# Substitutions in a minibinder against a GntR family regulator

The target was a GntR family transcriptional regulator from Eubacteriales.

Target sequence: MGRTQIENPVYQQIAVDLAGKIAAGKYREQERIRGRSVLASYYNVSPETIRKAVGILADVGIVQIHQGVGVEVVSAQKAREYQEKYSAISNLNSLKAELLSLLKEQQEQEKRLKSKMNELIDCTERFQDMNPFTPFEIPITKDTKYLGKTISEIHFWQNTLATIIAIKRGDRLILSPGSYAVLKENDILYVVATEESYNRVKSFLKK

Starting minibinder sequence: DVYLLLAQFFSAFSREQTRQLALYFLKFGREMERNGEDDRRARQFKAMSRFAAIMAGLDYDEEIKAQ

All structures and all effects on binding described here were computed rather than measured.

1. F25L+F28H+F45R reduced predicted binding relative to the starting design, the initial baseline. On binder helix 2, F28 had lain against target E110, L113, K114 and M117, whereas histidine found no lasting partner; L25 still reached M117. On helix 3, R45 kept target I121 but gave up M117 and N118. Polar side chains probably covered this target helix less well than phenylalanine, although no substitution was tested alone.

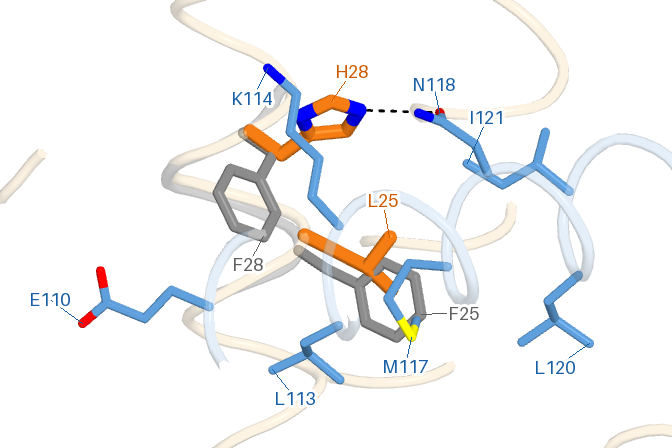
F28H and F25L beside target E110, L113, K114 and M117, with old side chains in gray, new ones in orange and target residues in blue. Each close-up shows one of several predicted models, with close polar atoms joined by dashes; only those that persist from model to model count as bonds in the text.

2. Q44V+A47E+F51W, all on binder helix 3, was predicted to be harmful. Valine stayed against target I121 but could not reproduce glutamine's hydrogen bond to target E125. Binder E47 reached target P132 and T134 and hydrogen-bonded to the F133 backbone, while W51 retained target P135 and I165. The lost bond to E125, or valine's poor fit to a helix, may have outweighed the gains.

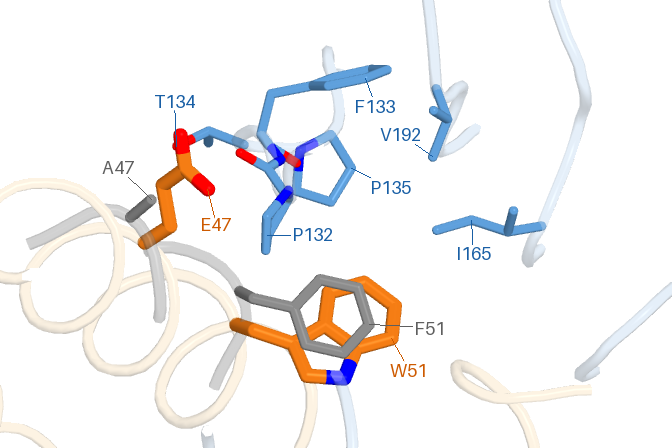
F51W and A47E with target P132, F133, T134, P135 and I165.

3. With L5F+F25V+I54V, predicted binding was reduced. On binder helix 1, F5 lost leucine's contact with target F127, and on helix 3 the shorter V54 kept target Y190 but not P135. Binder V25 still touched target M117, though its neighbours Y24 and F28 no longer did. Thinner hydrophobic packing was a plausible cause, despite new contacts with target L113 and K114.

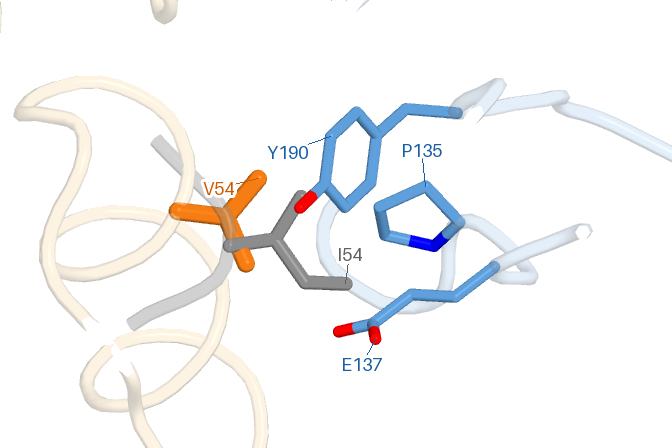
I54V near target P135, E137 and Y190.

4. L21F+F28Q+A47Y reduced predicted binding. On binder helix 2, F21 settled against target M117, which leucine had only grazed, but Q28 kept none of the phenylalanine's contacts. Binder Y47 met target P135 where alanine had met F133. The whole binder shifted, and its V2 left target T124 and Q128, suggesting that the new rings did not make up for the one removed.

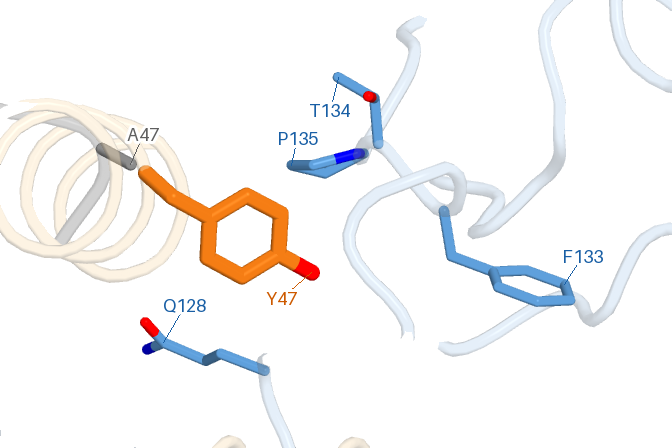
A47Y among target Q128, F133, T134 and P135.

5. Y3P+Y24N+F25R was predicted to be very harmful. The binder could not be placed reliably, leaving only the old contacts as evidence. Its Y3, on helix 1, had rested on target Q128, F133 and V192, while Y24 and F25 on helix 2 had shared target M117. Removing aromatic side chains from both helices probably stripped away too much nonpolar surface.

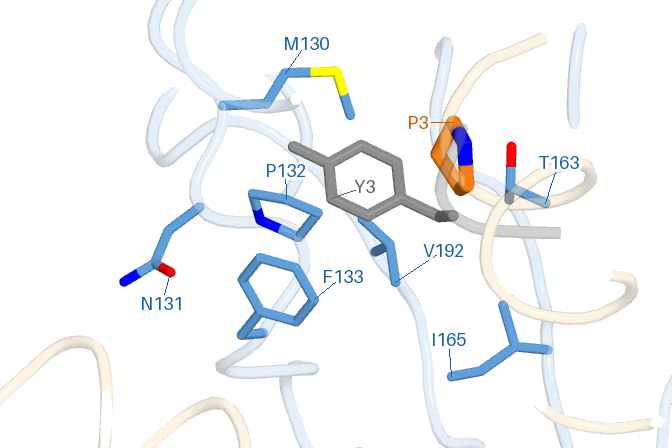
Y3P with target M130, F133, I165 and V192.

6. For F9D+F25Y+R41Y+F45Y, predicted binding was greatly reduced, and no dependable binding geometry emerged. On binder helix 3, R41 had formed salt bridges with target D122 and E125, which neutral tyrosine could not supply. On helix 1, aspartate put a charge where F9 had met the hydrophobic target L120. Either mismatch could have been costly, and the effect of the added hydroxyls at binder positions 25 and 45 remained unknown.

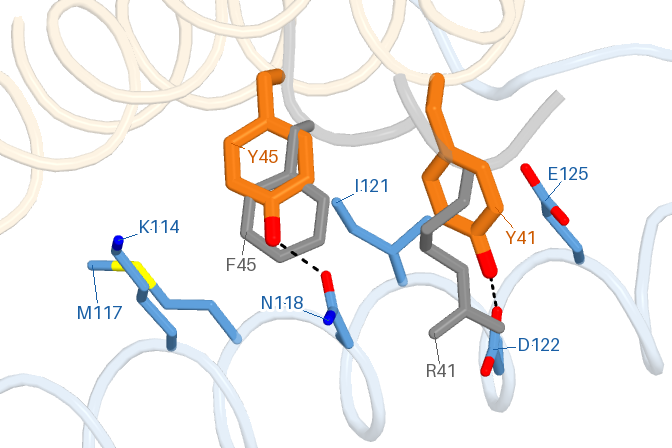
F45Y and R41Y beside target M117, N118, I121, D122 and E125.

7. D1S+Y3F+M48F+F51M left predicted binding essentially unchanged, so the starting design remained the baseline. Binder F3 moved onto target P135, I165 and L175, while M51 left P135 and I165 for P132. On helix 3, F48 traded methionine's contact with target F133 for L120, I121, T124 and P132. The binder's first residue stayed peripheral. These largely nonpolar rearrangements appeared to balance out.

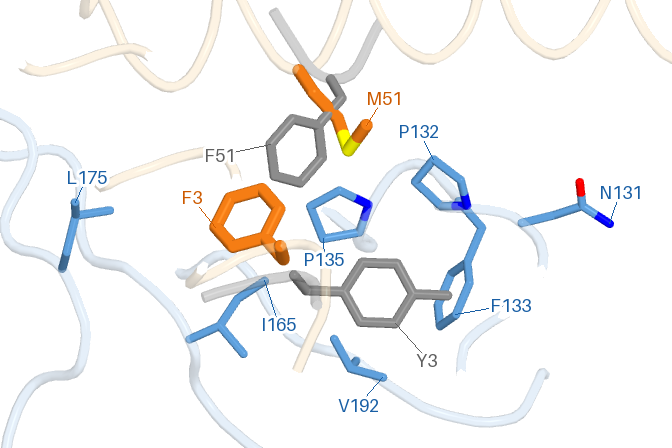
Y3F and F51M among target P132, F133, P135, I165 and L175.

8. S11A+Y24K+E62K was predicted to be harmless, but brought no clear gain and was not kept. Binder K24 preserved tyrosine's packing against target L113 and M117 and formed a salt bridge with E110. Lysine's hydrocarbon stem and charged tip seemed to suit a hydrophobic patch with an acidic edge. Binder positions 11 and 62, on helices 1 and 4, had no persistent target partners before or after.

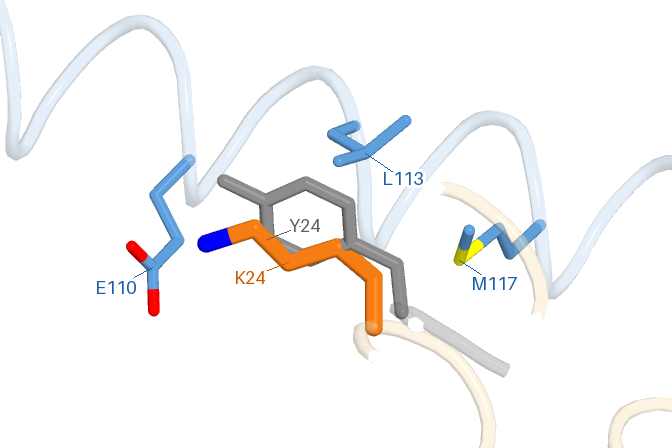
Y24K beside target E110, L113 and M117.

9. Predicted binding was reduced by L4F+F9W+F28L. On binder helix 1, F4 added target T163 to the existing contact with S176, and W9 stayed on target L120. Binder L28, however, touched only target K114, letting go of E110, L113 and M117. This suggested that hydrophobicity alone was insufficient at position 28 and that the breadth of the ring mattered.

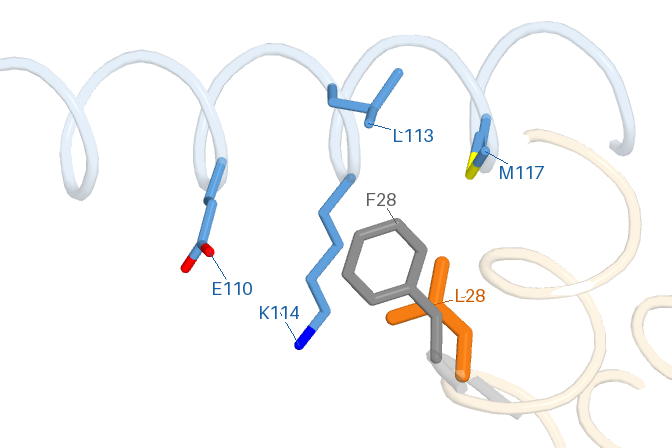
F28L with target E110, L113, K114 and M117.

10. Y24F+F25R+F28M+Q44E greatly reduced predicted binding. The modelled complex was too uncertain to read. In the baseline, binder Y24, F25 and F28 had converged on target M117, so arginine introduced a charge into a nonpolar cluster that was also losing the F28 ring. Binder E44 may in addition have repelled target E125, the glutamine's former hydrogen-bond partner.

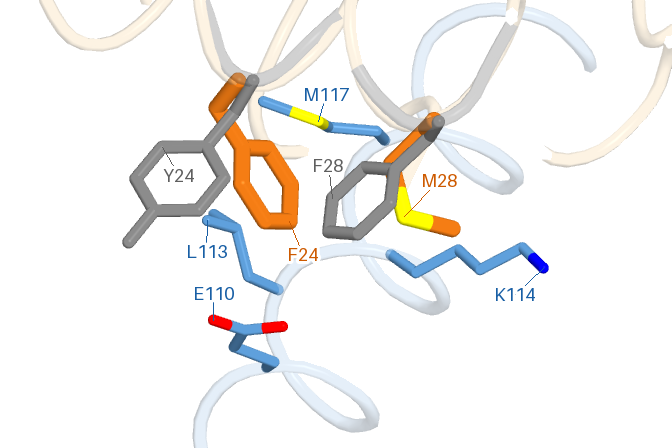
F28M and Y24F near target E110, L113, K114 and M117, with the variant superimposed on the earlier design's pose.

11. S14P+M48F+R50K+I54M improved predicted binding and became the baseline. Binder F48 exchanged target F133 for L120, I121 and T124, a largely nonpolar surface suited to a ring. Further along helix 3, M54 kept target P135 and Y190 and extended to E137, while K50 stayed on P135. Binder P14 lay in a loop without lasting target contact. Better packing was a likely reason, but M48F had also appeared in variant 7 without a net gain and could not take sole credit.

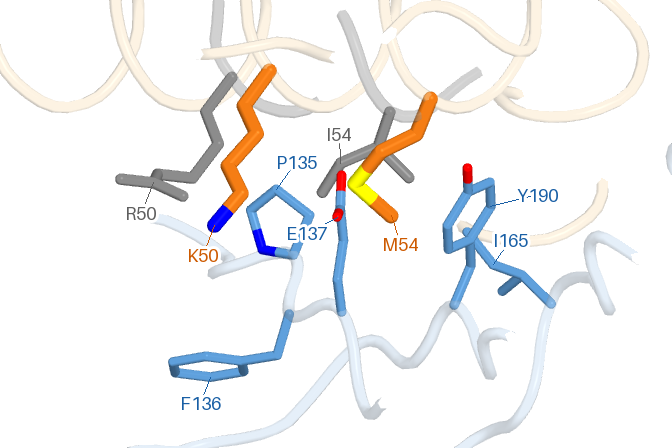
I54M and R50K beside target P135, E137 and Y190.

12. V2A+Y3Q+L4F, at the start of binder helix 1, was predicted to be strongly harmful. Valine had nestled against target T124, F127 and Q128, whereas alanine only brushed the surface. Binder Q3 kept target F133 and V192 but lost Q128, and F4 lost leucine's contacts with target I165 and S176. Helix 3 shed contacts too, suggesting that this end of helix 1 helped seat its neighbour.

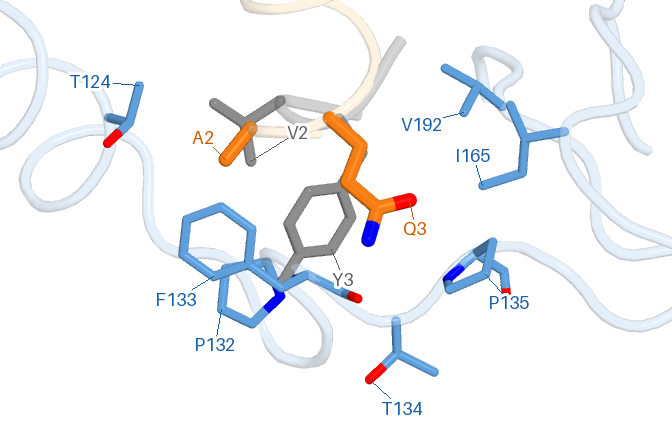
Y3Q and V2A near target T124, F133 and V192, with the old binder superimposed on the new pose.

13. L4Q+A47S+F51M was predicted to be helpful and was carried into the baseline. Binder Q4 retained target I165 and S176 and added a hydrogen bond to the I164 backbone. Binder S47 bonded to the backbone of target F133, which alanine had hardly reached. Binder M51 moved from target P135, I165 and V192 to F133, and A7 gained target I165. Satisfying backbone polar groups may have helped, although the bond to F133 had not ensured a gain in variant 2.

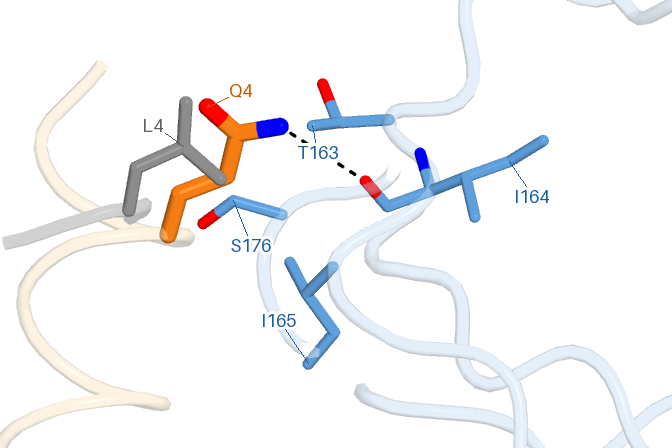
L4Q with target T163, I164, I165 and S176.

14. With K27E+R41Y+Q44Y+F45E, predicted binding was sharply reduced, and the binder had no trustworthy placement. Its K27, on helix 2, had paired with target E110, and its R41 with target D122 and E125. Removing these positive charges while adding glutamates probably turned attraction into repulsion. The variant also replaced binder Q44, which had bonded to target E125, and F45, which had covered target M117, N118 and I121.

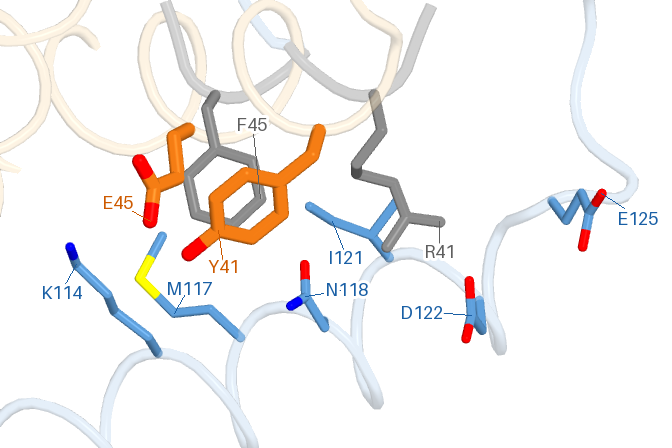
R41Y and F45E beside target M117, N118, I121, D122 and E125.

15. Y24W+K27R+K50W greatly reduced predicted binding. Binder W24 and R27 kept their predecessors' contacts, including the salt bridge to target E110. Binder W50 spread over target P135, I165 and Y190 but lost lysine's hydrogen bond to the P135 backbone. Meanwhile binder Q4 lost its hold on target I164, I165 and S176, and binder D61 came close to the similarly charged target E137. Bulk at position 50 may therefore have disturbed its surroundings.

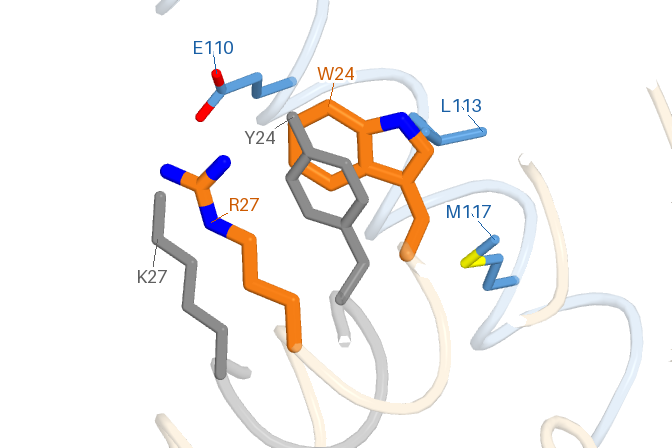
Y24W and K27R with target E110, L113 and M117.

16. E37W+Q44F+F48A+M51W was predicted to be very harmful, and the new contacts could not be assigned with confidence. Alanine probably left a gap where binder F48 had met target L120, I121 and F133, while F44 could not hydrogen-bond to target E125. Binder W51 may have crowded target F133. The binder loop residue E37 had only skimmed target K114, so its part was unclear.

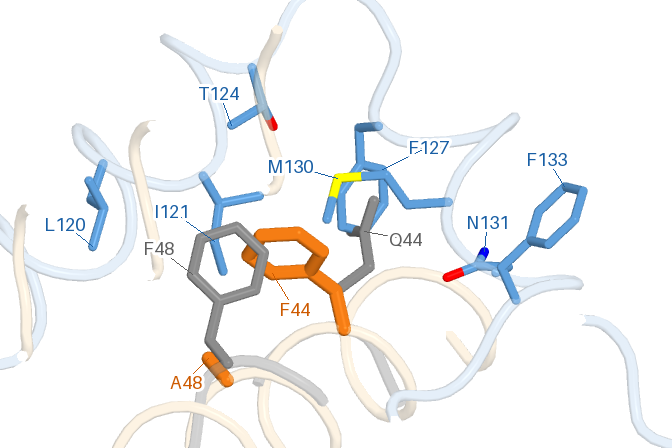
Q44F and F48A among target L120, I121, T124 and F133.

17. After Y24L+D39P+R43A, predicted binding was about unchanged, and the baseline stood. Binder L24 lost target E110 but kept L113 and M117, which suggested, as in variant 8, that this position did not need a ring. On binder helix 3, A43 gave up arginine's contact with target P132, and position 39 remained outside the interface. Binder E31 also approached the like charge of target E110, without an evident net cost.

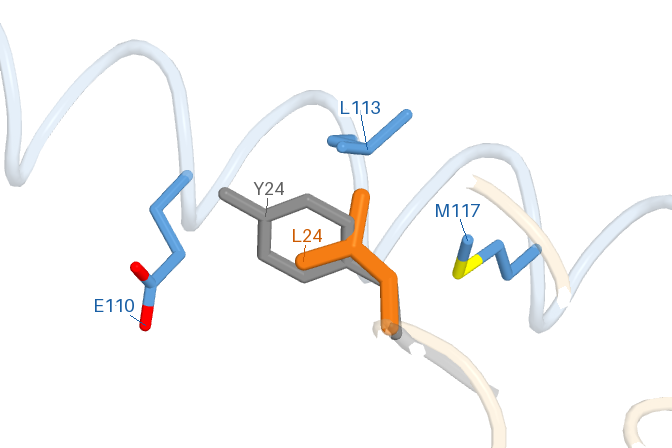
Y24L beside target E110, L113 and M117.

18. L21Y+Y24L+F28P severely reduced predicted binding and yielded no reliable arrangement of the complex. Y24L had been tolerated in variant 17, pointing toward the other substitutions. Proline removed the F28 ring from target E110, L113, K114 and M117 and, lacking a backbone amide hydrogen, may have distorted binder helix 2. Tyrosine also added bulk where binder L21 had scarcely met target M117.

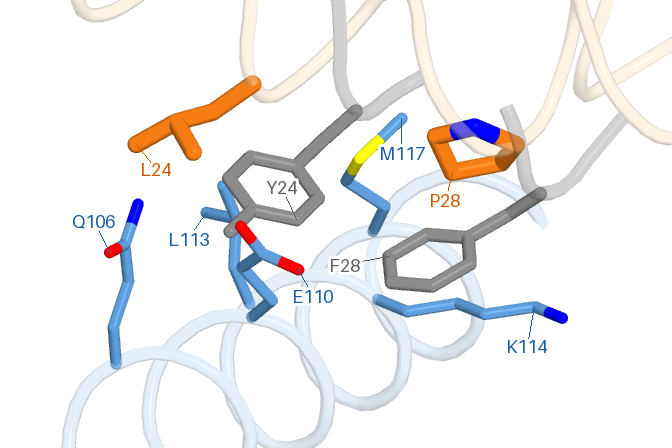
F28P and Y24L with target E110, L113, K114 and M117.

The best design overall was variant 13, which carried L4Q+S14P+A47S+M48F+R50K+F51M+I54M and had greatly improved predicted binding relative to the start.

Final minibinder sequence: DVYQLLAQFFSAFPREQTRQLALYFLKFGREMERNGEDDRRARQFKSFSKMAAMMAGLDYDEEIKAQ

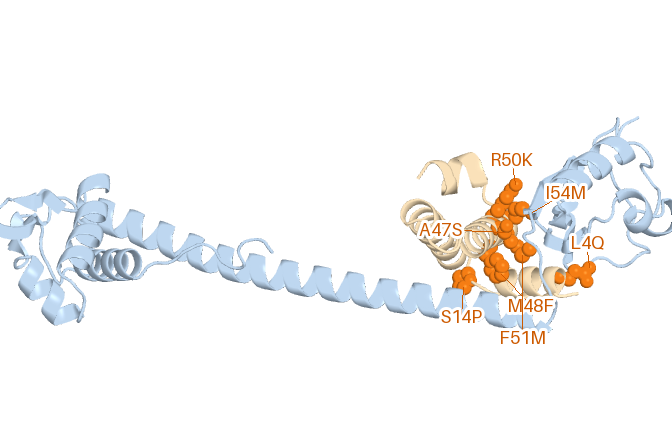
The final complex, with the target in pale blue, the binder in pale orange and side chains that differ from the start as orange spheres.

Against this target, the predictions favored broad hydrophobic cover of the helix bearing L113, M117, L120 and I121, supplied by binder F9, F25, F28, F45 and F48. Binder position 24 was more permissive, accepting tyrosine, leucine or lysine. Around that core they favored complementary polar groups: binder K27 opposite target E110, R41 opposite target D122 and E125, and R40 and Q44 opposite target E125.

Toward the target's loops and strands, the preferred design packed binder V2, an aromatic residue at position 3, and flexible methionines at 51 and 54 against a surface including target M130, F133, P135, Y190 and V192. Binder Q4, S47 and K50 added hydrogen bonds to the target backbone at I164, F133 and P135, respectively.

The predictions disfavored variants that shrank or charged the binder's core phenylalanines, removed the partners of the target's acidic residues, put proline at helical contact positions, or placed tryptophan at binder position 50 or 51. Because every variant combined several substitutions, each of these positional preferences remained an inference.